# Shaping an antibody against a Bacteroides toxin

The target is a RelE/StbE family addiction module toxin from Bacteroides: MAKQVIWSLVAKKQLKEAFQILKLKNGNNEVGEVLYVQLQNILHRISMNPFIGQTTEVENIRYIIPHPGYTLFYRHSLKKIEVVVLWDNRLKMGELKVIPKKE

The starting binder is an antibody Fv, made of heavy-chain and light-chain variable domains: VH: QVQLVQSGAEVKKPGASVKVSCKASGYTFTSYYMHWVRQAPGQGLEWMGYINAKDGDTKYAQNFQDRVTMTRDTSISTAYMELSRLRSDDTAVYYCARGLGDSWSLSPFRYWGQGTTVTVSS VL: DIVMSQSPSSLSASVGDRVTITCKSSQSLFNKNYLNDFLAWYQQKPGKSPKLLIYWGETRLSGVPDRFSGSGSGTDFTLTISSLQPEDFATYYCQQFYDGSTFGQGTKLEIK

The predicted pose of the binder on its target:
């Protein structure tokens, strides 16, 4: 049974910023559209099996990399998947509150 | 509009070198890898390698490792591929190609130059 | 190097036919970090540059007609054209982009 997927306010803002940055870099919306399709596909899979993402220091928070420049962090619970952060990998990790476990 | 425009056709003798240019426009040149792919007459596509336009880092296909040099000039958004010690079987169309996603060294090729015909004959 | 084997080498078909082209890799193309197969399909017409159709095994590039579909995973991949149109007669290539890049040898699709 697929869990409900919700986006935090922070993650929604980060997605909007990602689209703006990718549009500038590509000269059109194509790369942002690719990111969006990948996010939809990945979040659907996560909603069916929350454990497919990589682990972090925080037990119920995992991540996946839908795009080389972005890391998607999500929290899972019995009923829902919350997208907590869509992190721009070009930023220093010191600004991120969640630290991935080494794999 | 993303566009890749390559230099014109070349005729070379065996043992010479050729340098093909690929001028990019319509996107941030330093955000993408540029790939080079060749196609001999009547044959399939053969990947030659890539260059990271940002820092100039390269990876070459094994068959070309000792003969190919890829460079770029970020001031004019242009990538270059130079193939040395040419042989008759280097006769091909040479393409530059840009990946689908920014910063992707491992990517499908979304945008292609028009191709540059290099003919190597004695 | 990852070897890509494509079949058939050539195919004759009529407008309206359903055709299938297969591509096999010498190792899995599934990238666990992206949860995608690193496999693409291209169309090339004589004298033209290749044109990207499908990436990640099954994802159609925006603007590509929906009669083109990709399927398969791991090592075995299929491009299907559900109802051939006159403009679909071309050569088709698969590409792995898991490690460097390698293309299949191509499938020439000709009108019967």

Residues are numbered sequentially along each chain, without an antibody numbering scheme. On the target, the site runs from a polar patch around Lys25, Asn26 and Glu30 along a helix carrying Val34, Gln38 and Arg45. Nearby target loops contribute Ile64, Ile65, His67, Pro68 and Arg90. The heavy chain covers the polar patch, while the light chain lies farther along the helix.

Each variant is compared with the working design, meaning the best one so far. All structures and outcomes are computed rather than measured, with each effect drawn from a comparison of predicted interfaces.

## The polar patch and the helix

Do heavy-chain Tyr111 to Arg and light-chain Phe30 to Met damage the interface? No, binding is predicted to hold about level, and the starting design stays in place. Heavy-chain Tyr111 hydrogen-bonds to target Asn28 and Glu30, whereas arginine forms a salt bridge with Glu30, plausibly a fair exchange. Light-chain Phe30 only grazes target Arg45, so little is lost when methionine makes no lasting contact.

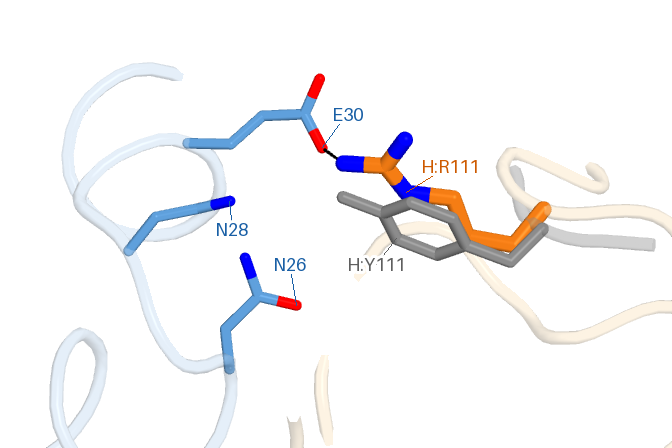
Heavy-chain Tyr111 to Arg beside target Asn26, Asn28 and Glu30, with the old side chain gray, the new one orange and target residues blue. These views use one predicted model apiece and draw its polar contacts as dashes; the text follows the consensus of the predictions, so the two can differ.

If built, would a variant with heavy-chain Arg98 to Gln, light-chain Tyr34 to Asn and light-chain Asn36 to Asp beat the working design? Probably not; it is predicted to fall far short. Originally, heavy-chain Arg98 hydrogen-bonds to target Asn26, both light-chain residues hydrogen-bond to target Gln38, and the tyrosine rests against target Pro66, His67 and Pro68. The variant cannot be placed reliably on the target, so it is unclear which change matters most.

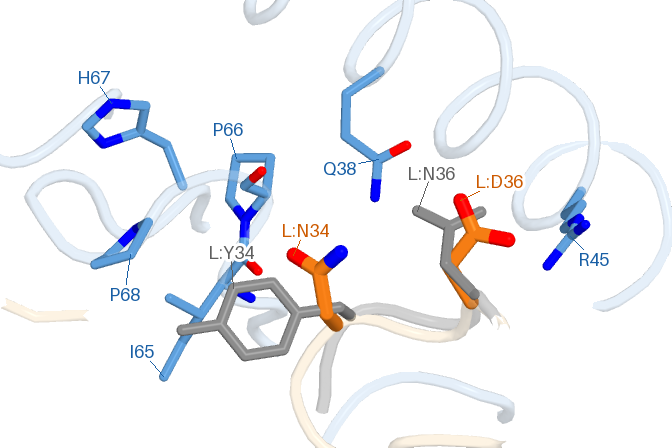
Light-chain Tyr34 to Asn and Asn36 to Asp, overlaid on the earlier pose near target Gln38, His67 and Pro68.

Could heavy-chain Tyr27 to Lys and Arg98 to Tyr strengthen binding? No, they are expected to weaken it. Both original residues meet target Asn26, the tyrosine by packing and the arginine through a hydrogen bond. Disturbing that arrangement is a plausible cause, although the variant's pose is too uncertain to confirm it.

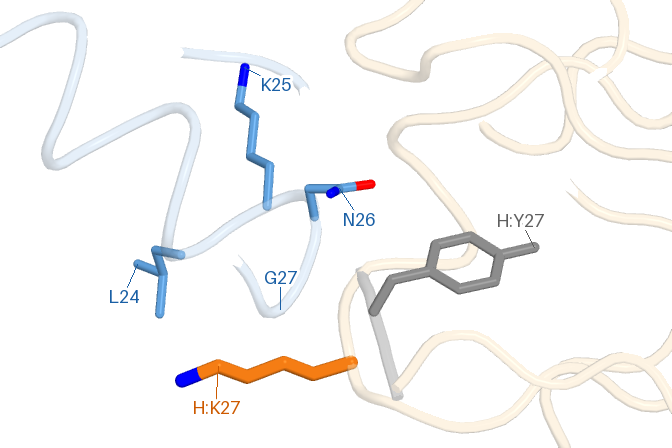
Heavy-chain Tyr27 to Lys, overlaid on the earlier pose near target Lys25 and Asn26.

Does affinity improve with heavy-chain Tyr111 to Phe and light-chain Trp56 to Ser? No, predicted affinity drops sharply. Phenylalanine removes the hydroxyl from a residue that hydrogen-bonds to target Asn28 and Glu30. Serine is much too small to replace the tryptophan ring lying across target Val34 and Gln38. Either loss could hurt, and no dependable pose emerges to separate them.

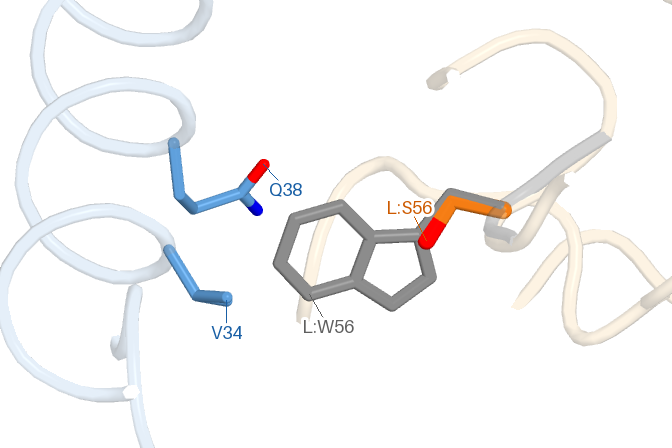
Light-chain Trp56 to Ser, overlaid on the earlier pose beside target Val34 and Gln38.

## CDR-H3 and the target's loops

Is the interface harmed by heavy-chain Trp104 to Leu, heavy-chain Tyr111 to Lys and light-chain Asn33 to Tyr? Yes, modelled binding suffers badly. The variant gives up a broad ring against target His67 and Pro68, along with the tyrosine that bonds to target Asn28 and Glu30. It also adds bulk where the asparagine just brushes target Gln54, Ile64 and Ile65. Where the new side chains settle is unresolved.

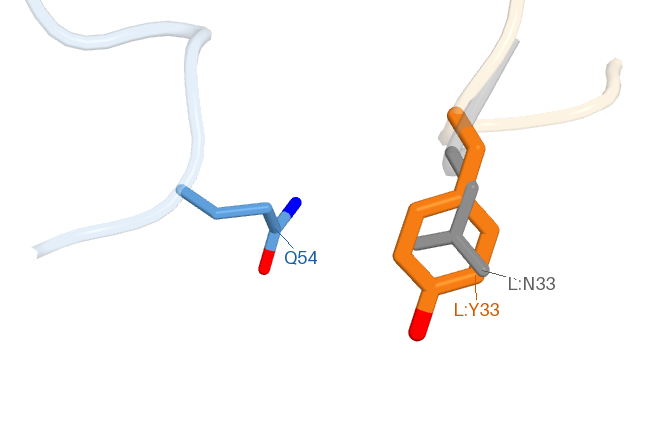
Light-chain Asn33 to Tyr near target Gln54.

Would heavy-chain Asp102 to Gly with Ser103 to Asn outdo the working design? Probably not; the prediction is much worse. Heavy-chain Asp102 forms salt bridges with target Lys25 and Arg90 and a hydrogen bond with target His67, while the serine only skims target Pro68 and Arg90. There is no trustworthy pose for the variant, but removing a negative charge from between positive side chains is the likeliest problem.

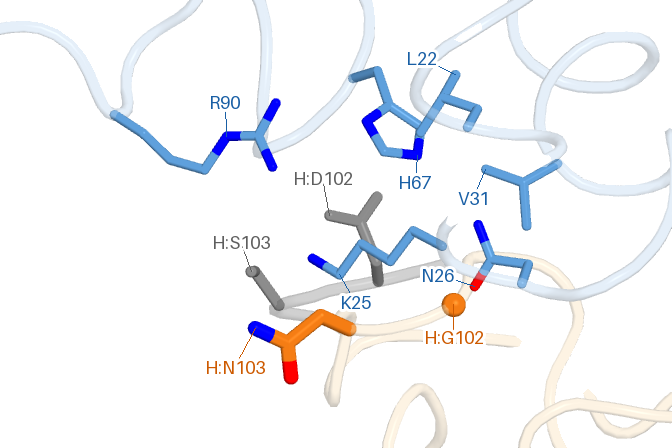
Heavy-chain Asp102 to Gly and Ser103 to Asn near target Lys25, His67 and Arg90.

Could heavy-chain Ser103 to Asp and light-chain Leu61 to Phe boost binding? Yes, they are predicted to, and both enter the working design. Where serine made only glancing contact, the new aspartate forms salt bridges with target Lys25 and Arg90, the same partners that heavy-chain Asp102 uses. Light-chain position 61 just grazes target Glu30 before and after. The added charge therefore looks like the main contributor, though the mutations are not tested separately.

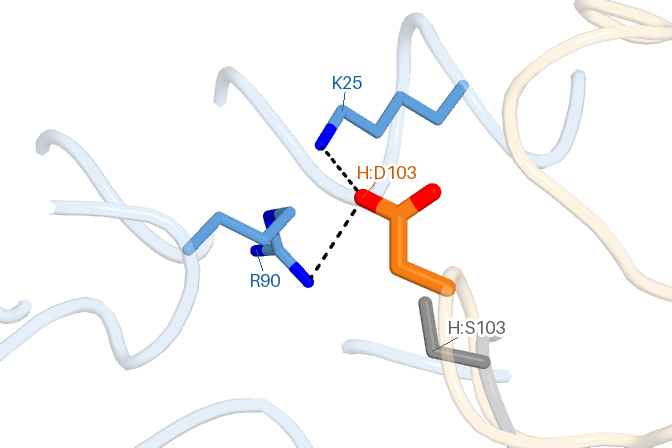
Heavy-chain Ser103 to Asp beside target Lys25 and Arg90.

## Around target Asn26 and Val31

Do heavy-chain Arg98 to Ala and light-chain Asn33 to Tyr improve affinity? No, computed affinity falls steeply. Alanine cannot supply the arginine's hydrogen bond to target Asn26, and tyrosine may crowd the space near target Gln54 and Ile65. Both positions have appeared in earlier losing variants, but without a reliable pose, neither can be singled out.

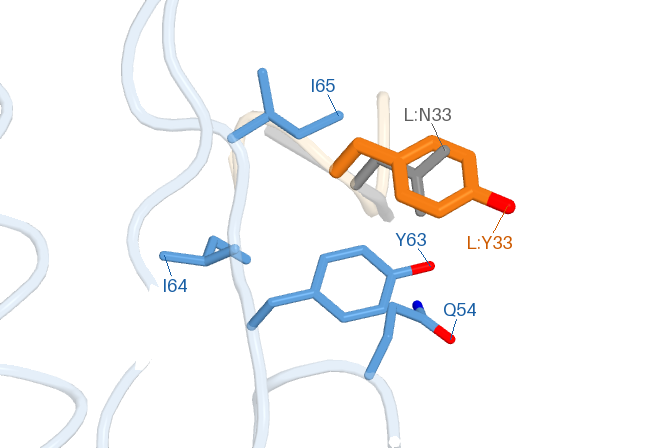
Light-chain Asn33 to Tyr, overlaid on the earlier pose near target Gln54, Ile64 and Ile65.

Does combining heavy-chain Tyr32 to Phe, Asp103 to Ser and Leu106 to Arg damage the interface? No, binding is expected to hold, and the working design is unchanged. Phenylalanine gives up the hydrogen bond to target Asn26 but still lies against it and also reaches target Val31. Serine forfeits the salt bridges to target Lys25 and Arg90, while heavy-chain position 106 has no stable contact either way. A gain in packing may be offsetting the lost charge pairing.

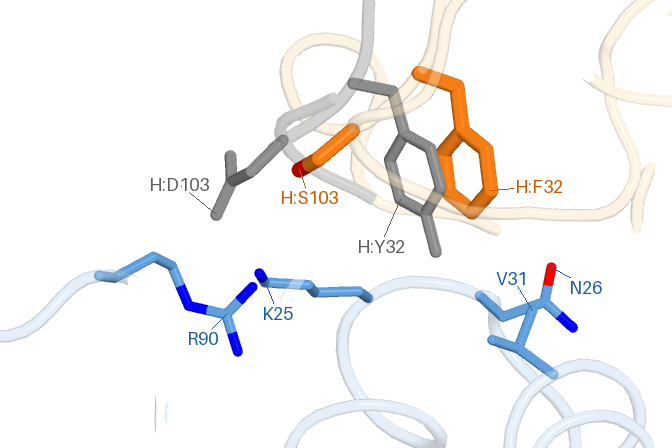
Heavy-chain Tyr32 to Phe and Asp103 to Ser with target Lys25, Asn26, Val31 and Arg90.

Would a variant carrying heavy-chain Tyr32 to Phe and Gly101 to Leu beat the working design? Most likely, yes: predicted binding improves, and both mutations are kept. The phenylalanine again drops the hydrogen bond and now nestles against target Lys25, Asn26 and Val31. Leucine reaches target Val34 from a position where glycine had no lasting contact. Covering these valines with nonpolar side chains seems to be worth more than the tyrosine's hydroxyl.

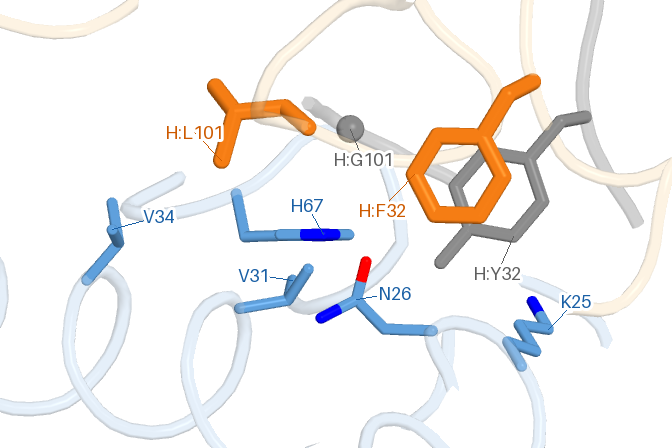
Heavy-chain Tyr32 to Phe and Gly101 to Leu with target Lys25, Asn26, Val31 and Val34.

Could heavy-chain Arg98 to Ala, heavy-chain Tyr111 to Arg and light-chain Ser62 to Ala tighten binding? No, modelled binding weakens. Heavy-chain Ala98 loses touch with target Asn26, although heavy-chain Arg110 picks up a hydrogen bond there. The new arginine again trades hydrogen bonds for a salt bridge with target Glu30, and light-chain position 62 stays peripheral. Elsewhere, salt bridges to target Arg90 appear, while some packing on target Val34 and Glu30 disappears. Since heavy-chain Tyr111 to Arg was tolerated earlier, suspicion falls on the loss of heavy-chain Arg98.

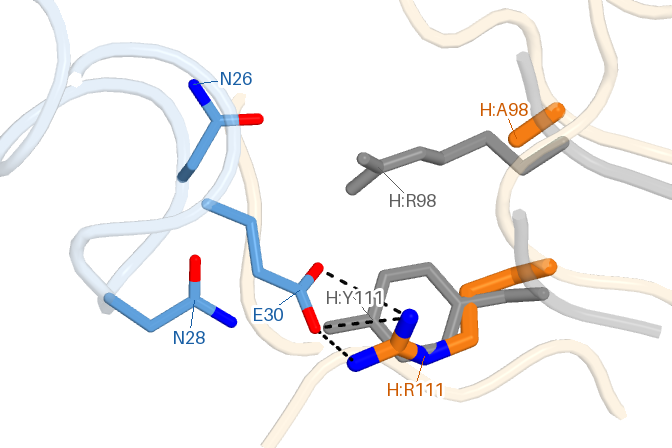
Heavy-chain Tyr111 to Arg and Arg98 to Ala near target Asn26, Asn28 and Glu30.

## Charge and packing along CDR-H3

Is affinity any higher with heavy-chain Asp102 to Phe, heavy-chain Trp104 to Ile and light-chain Tyr55 to Val? No, it is predicted to be far lower. The phenylalanine sits against target Leu22, Lys25, His67 and Tyr70 and bonds to His67 through backbone, but neither it nor heavy-chain Asp103 now forms a salt bridge with Lys25. Isoleucine keeps the contact with target Pro68. Valine hardly reaches target Val34, which the tyrosine covered, and heavy-chain Leu101 leaves it too. The new packing apparently cannot repay these losses.

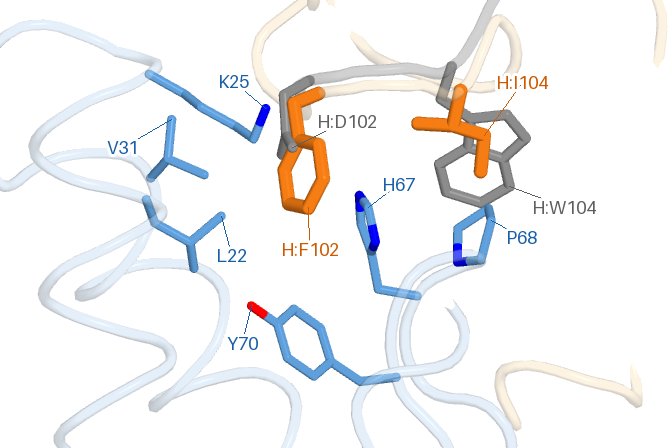
Heavy-chain Asp102 to Phe and Trp104 to Ile among target Leu22, Lys25, His67, Pro68 and Tyr70.

Do heavy-chain Phe32 to Tyr, heavy-chain Arg110 to Ala and light-chain Asn36 to Met hurt the interface? Yes, binding is expected to suffer greatly. Tyrosine regains its hydrogen bond to target Asn26, but alanine abandons the arginine's packing and salt bridge with target Glu30. Methionine leans on target Gln38 without the asparagine's hydrogen bond. Bonds from heavy-chain Tyr111 to target Asn28 and from light-chain Tyr34 to target Gln38 also vanish, suggesting that the cost is spread over several polar contacts.

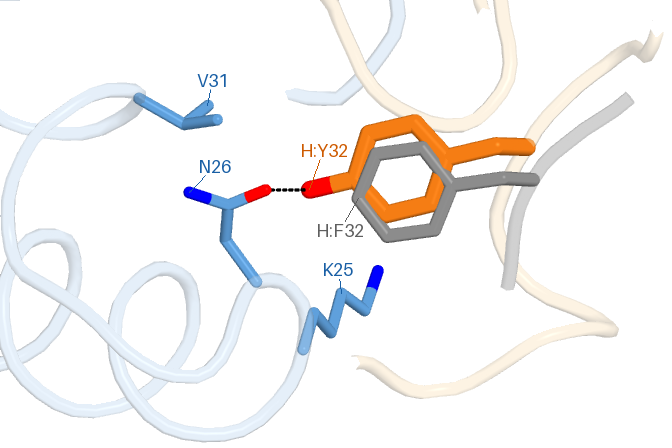
Heavy-chain Phe32 to Tyr beside target Lys25, Asn26 and Val31.

Would heavy-chain Leu100 to Phe, Leu101 to Val and Arg110 to Ala together surpass the working design? Probably not; the variant is computed to fall short. Phenylalanine maintains the contact with target Val34, while the new valine shifts from Val34 to target His67 and Pro68. Heavy-chain Tyr111 switches a hydrogen bond from target Asn28 to Asn26, and salt bridges to target Arg90 appear. Alanine once more removes the salt bridge to target Glu30, a reasonable suspect for the decline.

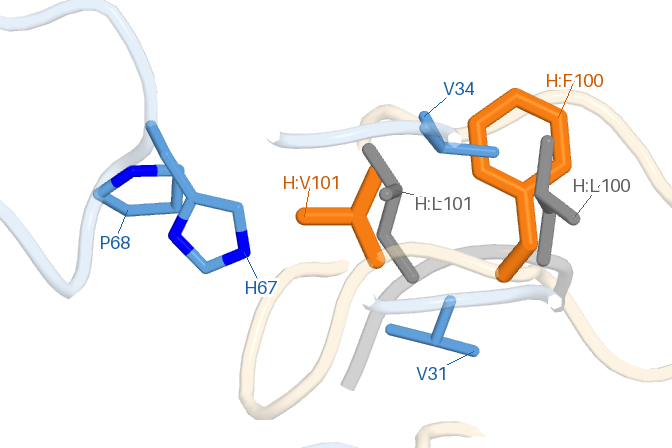
Heavy-chain Leu100 to Phe and Leu101 to Val near target Val34, His67 and Pro68.

## CDR-L1 and the rim of the interface

Could light-chain Asn36 to Gln and Asp99 to Ser boost binding? No, predicted binding stays level, so neither is adopted. Glutamine preserves the hydrogen bond to target Gln38 and adds some packing, while light-chain position 99 makes no consistent contact in either form. Extra packing elsewhere, on target Glu30, Arg45 and Pro66, brings no evident benefit.

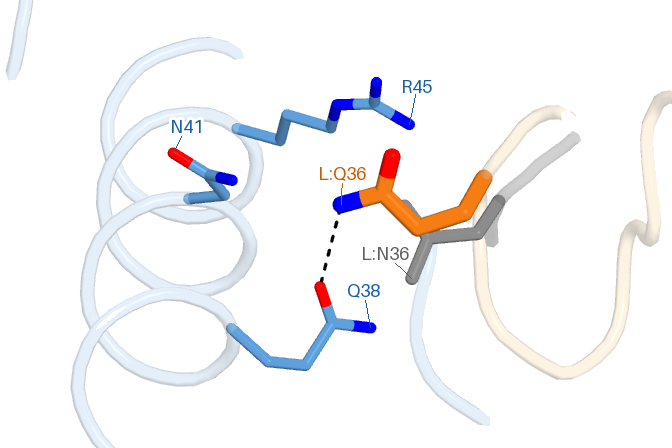
Light-chain Asn36 to Gln near target Gln38, Asn41 and Arg45.

Do light-chain Asn31 to Lys, Asn33 to Ala and Asn36 to Ser improve affinity? Yes, modelled affinity rises, and all three join the working design. Light-chain Ala33 forms a backbone-to-backbone hydrogen bond with target Ile65, which the asparagine merely brushed. Serine keeps the bond to target Gln38, and light-chain position 31 remains without a regular partner. Smaller side chains may help the loop settle, although the same backbone bond appeared in the first variant without a gain.

Meanwhile, light-chain Phe61 comes to rest on target Glu30. Heavy-chain Leu101 leaves target Val34 and light-chain Tyr34 loses its bond to target Gln38, so neither contact seems essential.

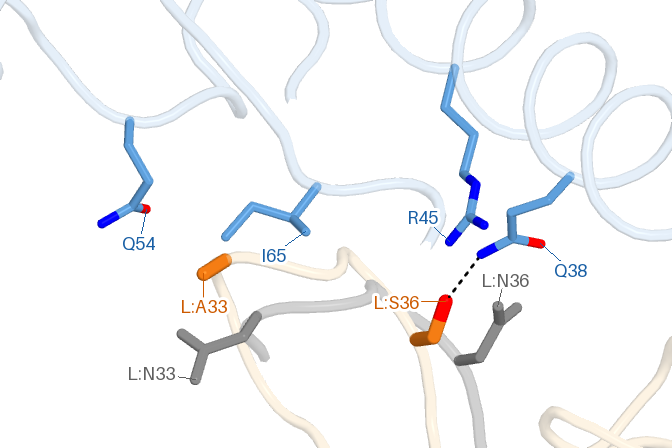
Light-chain Asn33 to Ala and Asn36 to Ser with target Gln38, Arg45, Gln54 and Ile65.

Is the interface damaged by heavy-chain Asp55 to Ser, heavy-chain Leu106 to Arg and light-chain Glu58 to Ser? No, binding is predicted to benefit, and all three are carried forward. Together they make the binder more positively charged, but none of these positions has a stable target contact before or after. The contacts do not explain this gain.

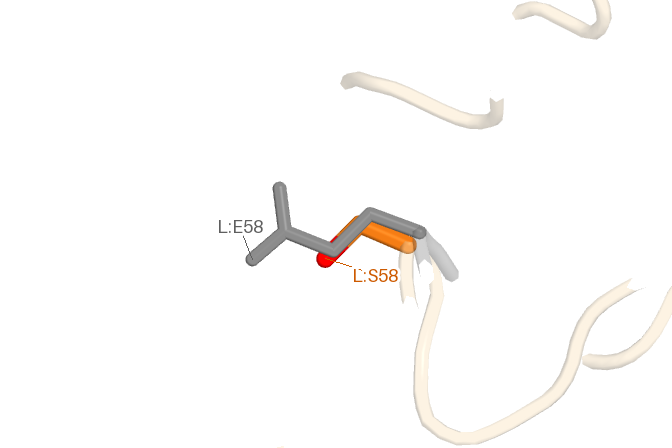
Light-chain Glu58 to Ser, with no target residue close enough to be drawn.

## The interface as a whole

That variant is the best design overall, with a confidently modelled interface and far better predicted binding than the start: VH: QVQLVQSGAEVKKPGASVKVSCKASGYTFTSFYMHWVRQAPGQGLEWMGYINAKSGDTKYAQNFQDRVTMTRDTSISTAYMELSRLRSDDTAVYYCARGLLDDWSRSPFRYWGQGTTVTVSS VL: DIVMSQSPSSLSASVGDRVTITCKSSQSLFKKAYLSDFLAWYQQKPGKSPKLLIYWGSTRFSGVPDRFSGSGSGTDFTLTISSLQPEDFATYYCQQFYDGSTFGQGTKLEIK

It carries heavy-chain Tyr32 to Phe, Asp55 to Ser, Gly101 to Leu, Ser103 to Asp and Leu106 to Arg, plus light-chain Asn31 to Lys, Asn33 to Ala, Asn36 to Ser, Glu58 to Ser and Leu61 to Phe.

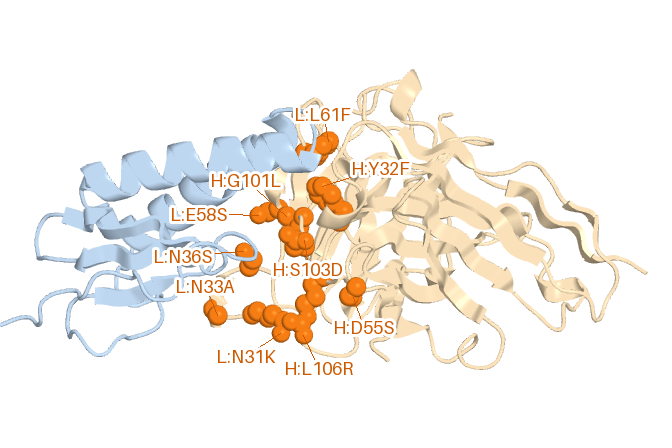
The whole final complex, with the target pale blue, the binder pale orange and side chains that differ from the start as orange spheres.

On the heavy chain, the predictions favor matching the target's charges locally: aspartates at 102 and 103 facing target Lys25 and Arg90, and arginine at 110 facing target Glu30. Around target Asn26, they favor heavy-chain Arg98 as a hydrogen-bond donor and aromatic rings at heavy-chain 27 and 32, with the phenylalanine at 32 also reaching target Val31. Heavy-chain position 111 appears to accept either tyrosine or arginine as a partner for target Glu30.

Nonpolar and aromatic side chains supply much of the remaining contact. Heavy-chain Leu100 and light-chain Tyr55 cover target Val34, heavy-chain Leu101 and Trp104 meet target Pro68, and light-chain Trp56 lies on target Gln38. Light-chain Tyr34 and Leu35 sit against target Ile65 and Ile64, respectively. In that loop, the predictions also favor a small residue at light-chain 33 and a neutral hydrogen-bonding one at light-chain 36.

The predictions argue against removing the charges at heavy-chain 98, 102 or 110, shrinking the aromatic residues at the interface, placing tyrosine at light-chain 33, or placing aspartate or methionine at light-chain 36. Because these mutations all come in combinations, the firmest warnings are those that recur, especially against losing heavy-chain Arg98, Asp102 or Arg110.